Mutations in a minibinder against phosphoglycerate mutase

A tryptophan on a loop marks this site on phosphoglycerate mutase (2,3-diphosphoglycerate-dependent) from Betaproteobacteria. Nearby helices add a second tryptophan, a glutamine and several basic side chains. The binder, a 94-residue minibinder, meets them mainly through helices 3 and 4. All structures and binding changes here are computed predictions, not experimental observations.

Target sequence: MKLIFLRHGESEYNLLGRCNADPVVAVPLTPLGRRQAEAAAGRLRDLPIRRMYVSRLQRAQETAAIVNASHGARIHVDTRLDDRNTGFEGLQVKDYLRAMRGAPDPYGWKAPTGESYREMVARAHAFLEDLSRLDEPAVLVVTHHEVLQAVAGHFQGLSLTQMWQVWVGNGEILEFGSG

Starting binder sequence: MSEEEIMERLKEKAKSLSEEQKKLYKKFSKKFYKGIKKQLKSGGELDVELEDLDNGEKNVAFKALSDLINILASQGILTPENAFDIFTDIKNKV

Predicted starting complex, target first:
Amino acid sequence: MKLIFLRHGESEYNLLGRCNADPVVAVPLTPLGRRQAEAAAGRLRDLPIRRMYVSRLQRAQETAAIVNASHGARIHVDTRLDDRNTGFEGLQVKDYLRAMRGAPDPYGWKAPTGESYREMVARAHAFLEDLSRLDEPAVLVVTHHEVLQAVAGHFQGLSLTQMWQVWVGNGEILEFGSG
Amino acid sequence: MSEEEIMERLKEKAKSLSEEQKKLYKKFSKKFYKGIKKQLKSGGELDVELEDLDNGEKNVAFKALSDLINILASQGILTPENAFDIFTDIKNKV
């Protein structure tokens, strides 16, 4: 089974550097973000994708819809694919990262209303366990940067420190096989 | 490990890149290594100037950074705490 992981296209909050994990807040793709999703759609056009898993967040939903225009796959929304809830909704990502960096255990630290990096990794890996049980020729997963760090960590045997160093650009595709 | 040995290992990591990407990779590798050396020697924040980068440039820059951090960590030059701080500082600049 071919597993295909796609980071959503550039969103308005990527330009503003703001945190968003609340699906009620409207954060659309930018024009560049739509072009990135269209480029990904072109690269995935000939793969036998019949099932997609997508985050609740608008940027992921819009990206998946663009790619799915040429596939007609069944879309499944799974909250384990949502961006990490930093507890800094609407605030600057740089301020969140500064707070996280200041903690004795940055990967276990969380703001009062947020989740830790370690907690996000755990839910991402739980999703991958369920995904591994599917009998499909190919599956597309549309999600976020940090979730893709956890995905890379699962397939490549990375530590949390190594996961943190993984970079996945907007509209970038990671591919893995499950067997 | 000498600077020359580090750059040679980075060059090997970049073999699959296009010629245009290899030029960028080399540029970023040298810039990051210089900034990391200065930070380790004198302390303080990482002093690396980055202009606005497009997605392609960011992908190359972060590959160079990750490869460099992993090499330095494997040689005991960076602790896990140093690696986290350096990568996080660069993420804040882009």

Trial 1. F62Y adds a hydroxyl to the helix 3 ring that rests against target Trp167. Once it is introduced, the predicted interaction weakens sharply relative to the start. No reliable bound arrangement emerges, so it is only an inference that the hydroxyl lacks room or a polar partner.

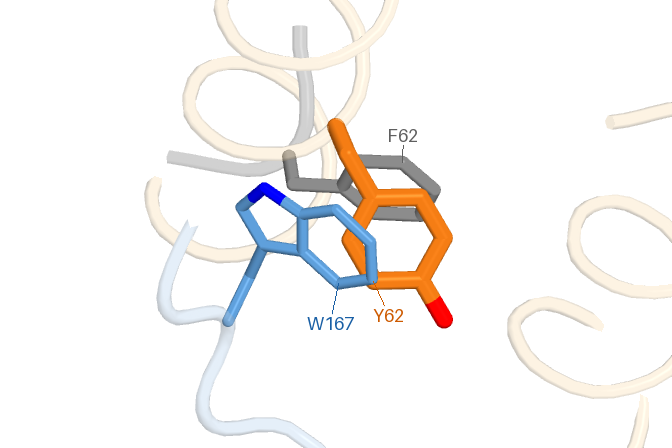
F62Y beside target Trp167, with the old side chain in gray, the new one in orange and the target residue in blue. The close-ups each come from a single predicted structure, whose polar contacts are dashed; a bond that most other predictions lack is treated as absent in the text.

Trial 2. N55D puts a charge on a helix 3 residue that hydrogen-bonds to the backbone of target Asn170. Compared with the start, it produces about equivalent predicted binding and is not kept. The aspartate bonds to target Gln36 instead, plausibly an even trade.

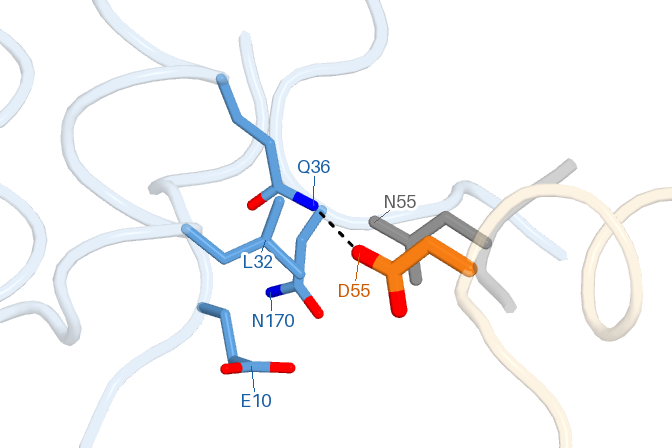
N55D with target Glu10, Leu32, Gln36 and Asn170.

Trial 3. F84K replaces the helix 4 ring nestled among target Met100, Arg101, Pro106, Tyr107 and Trp164. Set against the start, the variant is predicted to bind far more weakly. It cannot be placed with confidence, probably because a positive charge suits neither this largely nonpolar pocket nor its arginine.

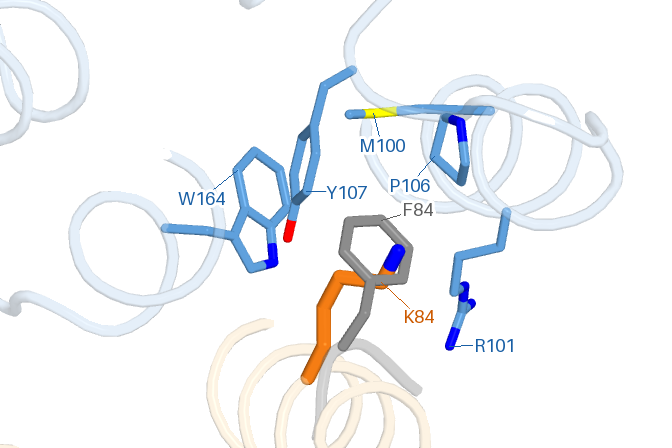
F84K among target Met100, Arg101, Pro106, Tyr107 and Trp164.

Trial 4. T88E changes a helix 4 threonine that hydrogen-bonds to target Trp164. With it, the binder is expected to bind far less avidly than the start, which remains the best design so far. The variant's position is uncertain, but glutamate may be too long and too charged for the space.

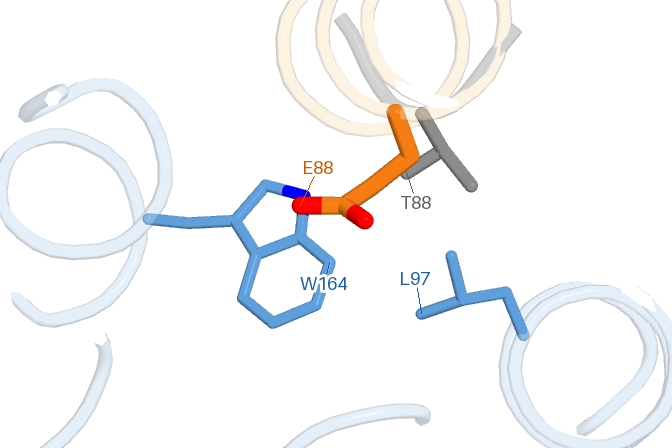
T88E laid onto the earlier design's pose, with target Leu97 and Trp164.

Trial 5. A83I enlarges a helix 4 residue that only grazes target Gln165. Once it is introduced, the predicted interaction strengthens greatly, and the mutation is carried forward. Isoleucine sits against that glutamine, likely filling a gap. Binder Phe87 loses contact with target Trp164, while a binder loop engages: the Gly44 backbone hydrogen-bonds to target Arg101, and Glu45 forms a salt bridge with target Arg98.

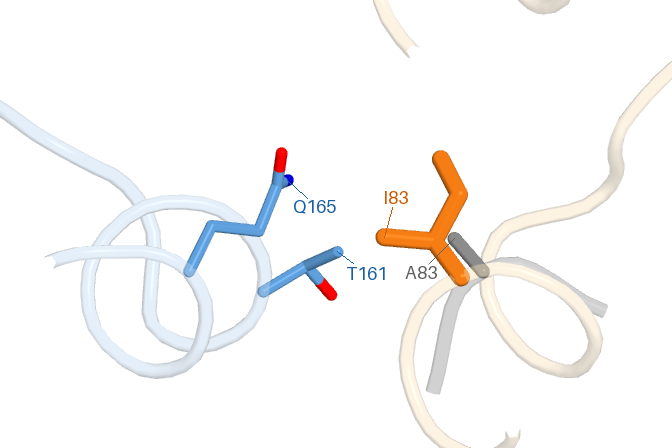
A83I with target Thr161 and Gln165.

Trial 6. D89E lengthens the helix 4 acid that forms a salt bridge with target Arg101. Compared with the best design so far, it produces much looser predicted binding. The bridge survives, with added contact to the arginine, and binder Asn59 and Ile83 gain contacts with target Trp167 and Thr161, respectively. However, the Gly44 and Glu45 loop contacts disappear, and binder Val94 leaves target Trp167. The extra length may shift how the binder sits.

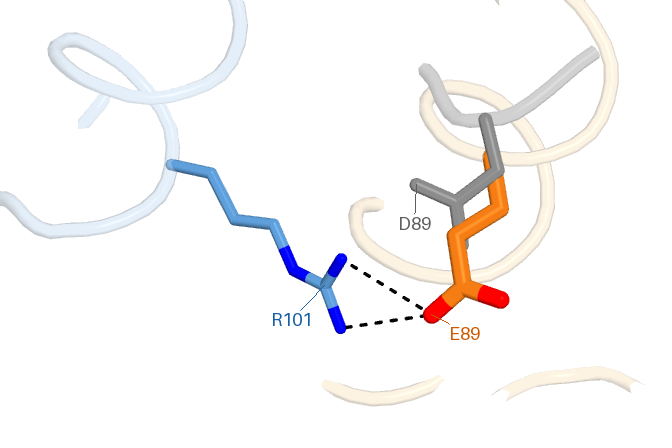
D89E beside target Arg101.

Trial 7. I69T makes a helix 3 residue smaller and polar where it brushes target Gln165. Against the best design so far, the variant is predicted to bind more tightly, so I69T joins A83I. Threonine also makes only glancing contact, and the contacts do not explain the gain.

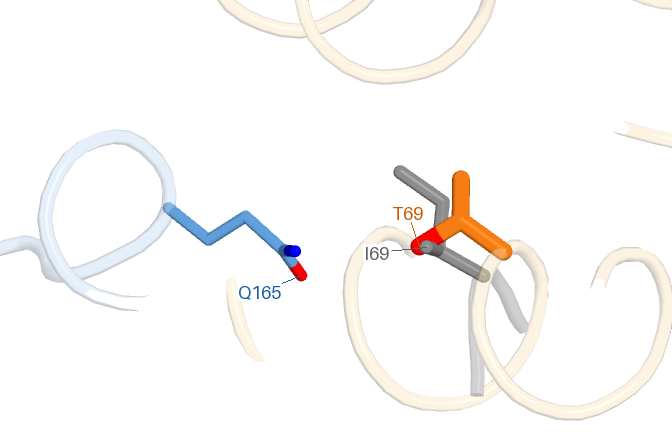
I69T beside target Gln165.

Trial 8. F84K, now on the I69T/A83I background, again replaces the ring in the pocket around target Tyr107 and Trp164. With it, the binder is expected to bind far less avidly than the best design so far. Again no dependable complex is modelled, suggesting that the gains elsewhere cannot offset a lysine here.

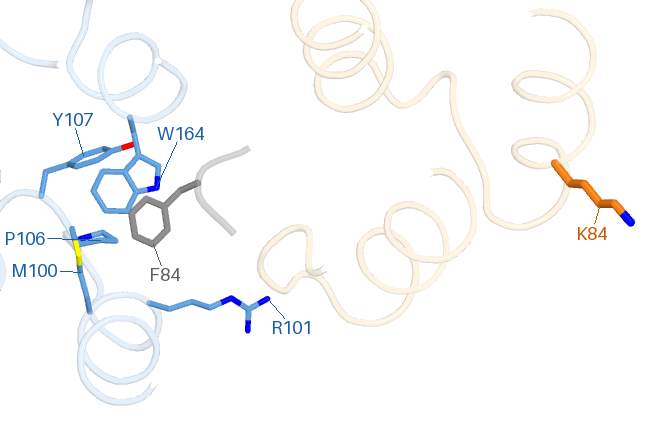
F84K laid onto the earlier design's pose, with target Met100, Arg101, Pro106, Tyr107 and Trp164.

Trial 9. F84W puts a larger aromatic into the pocket that the phenylalanine occupies. Once it is introduced, the predicted interaction weakens greatly. Tryptophan touches the same target residues, and binder Lys91 gains a hydrogen bond to the backbone of target Trp164, but binder Glu45 loses its salt bridge. The bigger ring may fit only by displacing the binder.

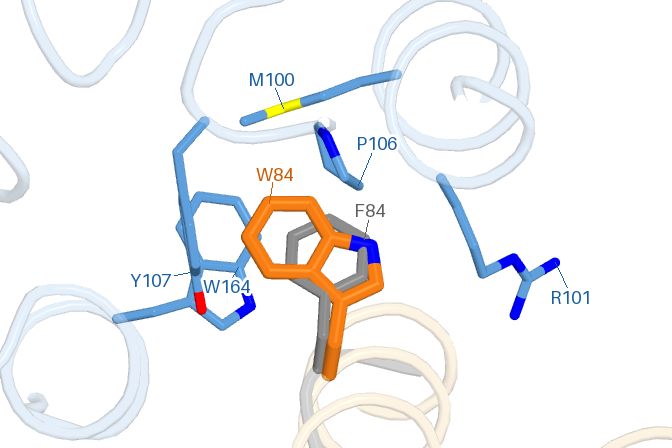
F84W among target Met100, Arg101, Pro106, Tyr107 and Trp164.

Trial 10. P80D replaces a helix 4 proline that scarcely reaches target Thr161. Compared with the best design so far, it produces tighter predicted binding and is kept. Aspartate lies against that threonine, and binder Thr69 now hydrogen-bonds to target Gln165. Both binder helices may be settling closer to this stretch of the target.

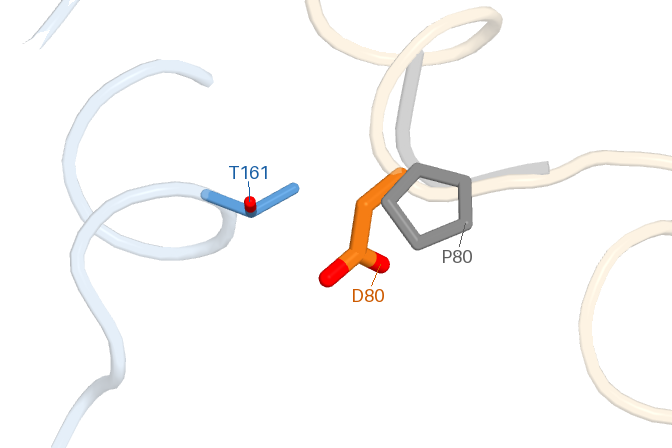
P80D beside target Thr161.

Trial 11. S66H places a ring on helix 3 where serine hydrogen-bonds to target Gln165. The variant and the best design so far, I69T/P80D/A83I, are predicted to bind about equally, so serine stays. Histidine leans against the glutamine, perhaps making up for the lost bond with surface contact.

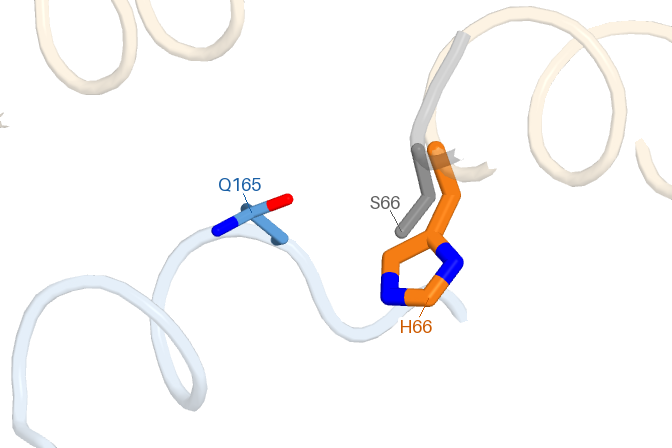
S66H beside target Gln165.

Trial 12. F84I substitutes a branched nonpolar side chain for the ring that spans the target's Tyr107 pocket. With it, the binder is expected to bind less avidly. Of the pocket residues, isoleucine reaches only the tyrosine, which suggests that hydrophobicity without the ring's shape is insufficient. Binder Glu45 loses its salt bridge, and a hydrogen bond to target Glu172 passes from binder Asn59 to Asn55.

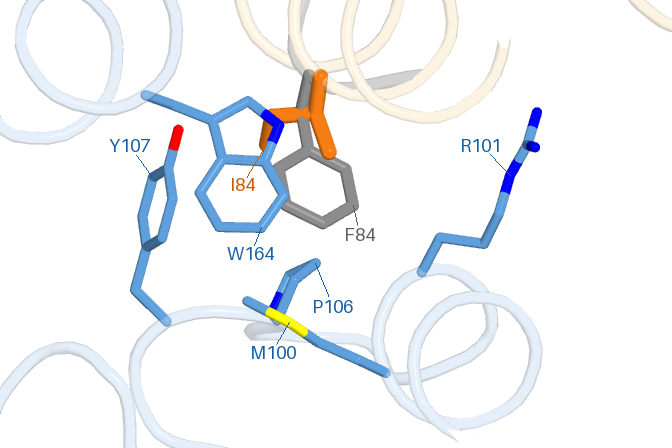
F84I among target Met100, Arg101, Pro106, Tyr107 and Trp164.

Trial 13. S66A removes the hydroxyl from the serine bonded to target Gln165. Once it is introduced, the predicted interaction persists essentially unaltered, and the mutation is not kept. Alanine hardly contacts the glutamine, so the serine's bond probably adds little over bonding to water.

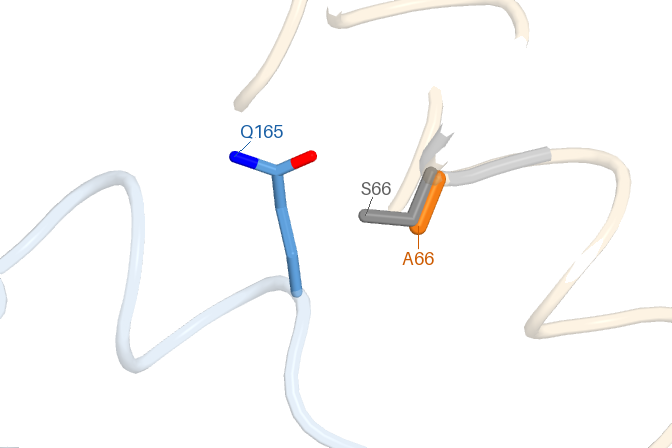
S66A beside target Gln165.

Trial 14. K91R exchanges one long basic side chain for another on helix 4, where lysine lies along target Trp164. Compared with the best design so far, it produces roughly equivalent predicted binding, and lysine stays. Arginine retains the tryptophan contact, reaches target Leu97 and forms a salt bridge with target Glu146. The cost of stripping water from those charges may cancel the benefit.

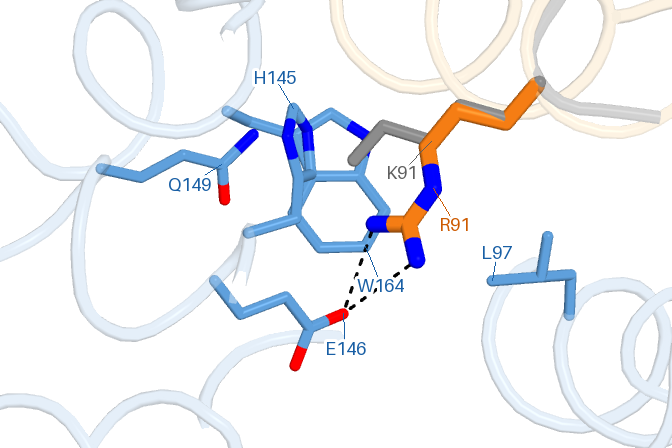
K91R with target Leu97, His145, Glu146, Gln149 and Trp164.

Trial 15. K91V puts a short, uncharged residue in place of that lysine against target Trp164. Set against the best design so far, the variant is predicted to bind far more weakly. Valine loses the tryptophan and merely skims target Leu97, while binder Glu45, Asn55 and Lys58 lose contacts with target Arg98, Glu172 and Trp167, respectively. Since arginine is tolerated, the position seems to need length, positive charge or both.

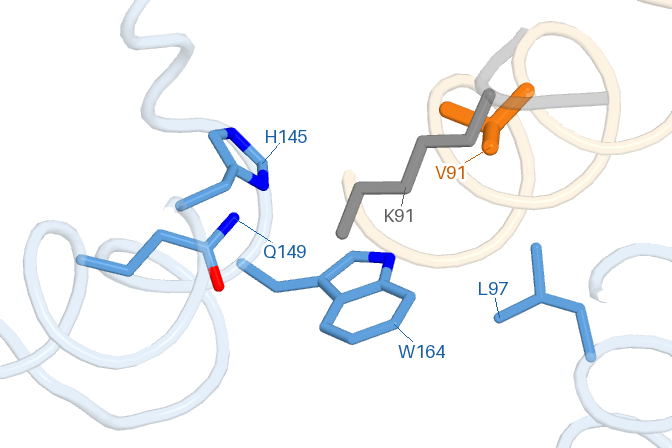
K91V with target Leu97, His145, Gln149 and Trp164.

Trial 16. S66K replaces the serine bonded to target Gln165 with a long, flexible, basic residue. With it, the binder is expected to bind more avidly, and the mutation is carried forward. Lysine rests against the glutamine, which gains a hydrogen bond from binder Asn70. Histidine also touches the glutamine without a predicted benefit, so the neighboring bond may be the difference.

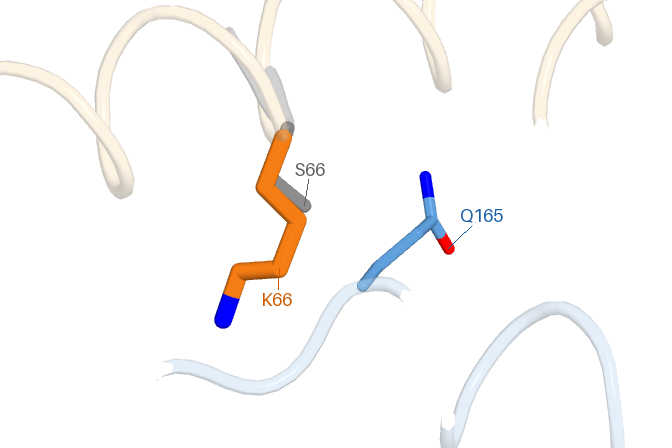
S66K beside target Gln165.

Trial 17. D85R reverses the charge of a helix 4 aspartate that lies against target Arg101 and forms a salt bridge with it. Once it is introduced, the predicted interaction remains about as strong, and aspartate stays. The arginines touch despite their like charges, and the backbone of binder Phe84 gains a hydrogen bond to target Trp164. These contacts may compensate for the lost bridge.

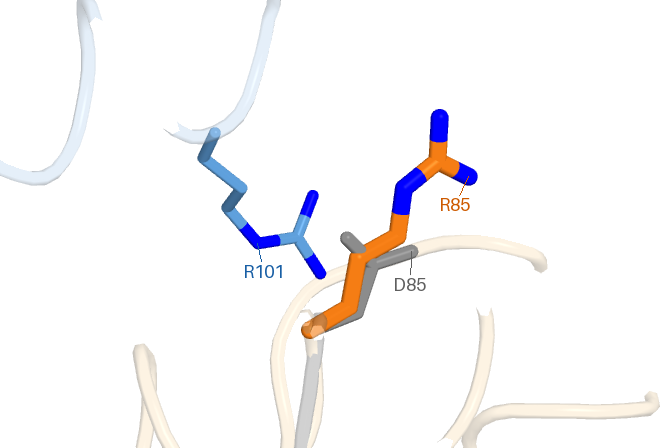
D85R beside target Arg101.

The best design overall is S66K/I69T/P80D/A83I. It is predicted to bind far better than the start, and its interface is modelled with confidence.

Final binder sequence: MSEEEIMERLKEKAKSLSEEQKKLYKKFSKKFYKGIKKQLKSGGELDVELEDLDNGEKNVAFKALKDLTNILASQGILTDENIFDIFTDIKNKV

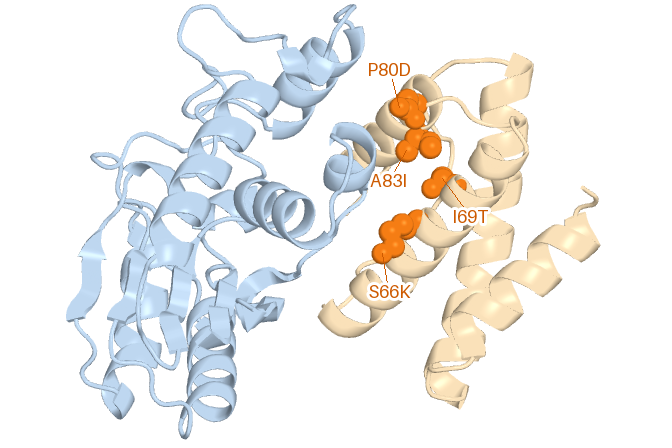
The whole final complex, with the target in pale blue, the binder in pale orange and the side chains of S66K/I69T/P80D/A83I as orange spheres.

The predictions favor a close fit around the target's tryptophans. Binder position 84 prefers phenylalanine in the pocket bordered by target Tyr107 and Trp164, and position 62 prefers it against target Trp167. Beside target Trp164, they favor threonine at binder position 88 and a long basic residue at 91. Around target Thr161 and Gln165, the preferred binder residues are Ile83, which gives the largest predicted gain, along with Asp80, Thr69 and Lys66.

Toward target Arg101, the shorter acid is favored at binder position 89, while position 85 accepts either charge. The salt bridge from binder Glu45 to target Arg98 looks worth preserving, since it vanishes in several variants predicted to bind more weakly, although no trial isolates it. The predictions argue against tyrosine at binder position 62, lysine, tryptophan or isoleucine at 84, glutamate at 88 or 89, and valine at 91.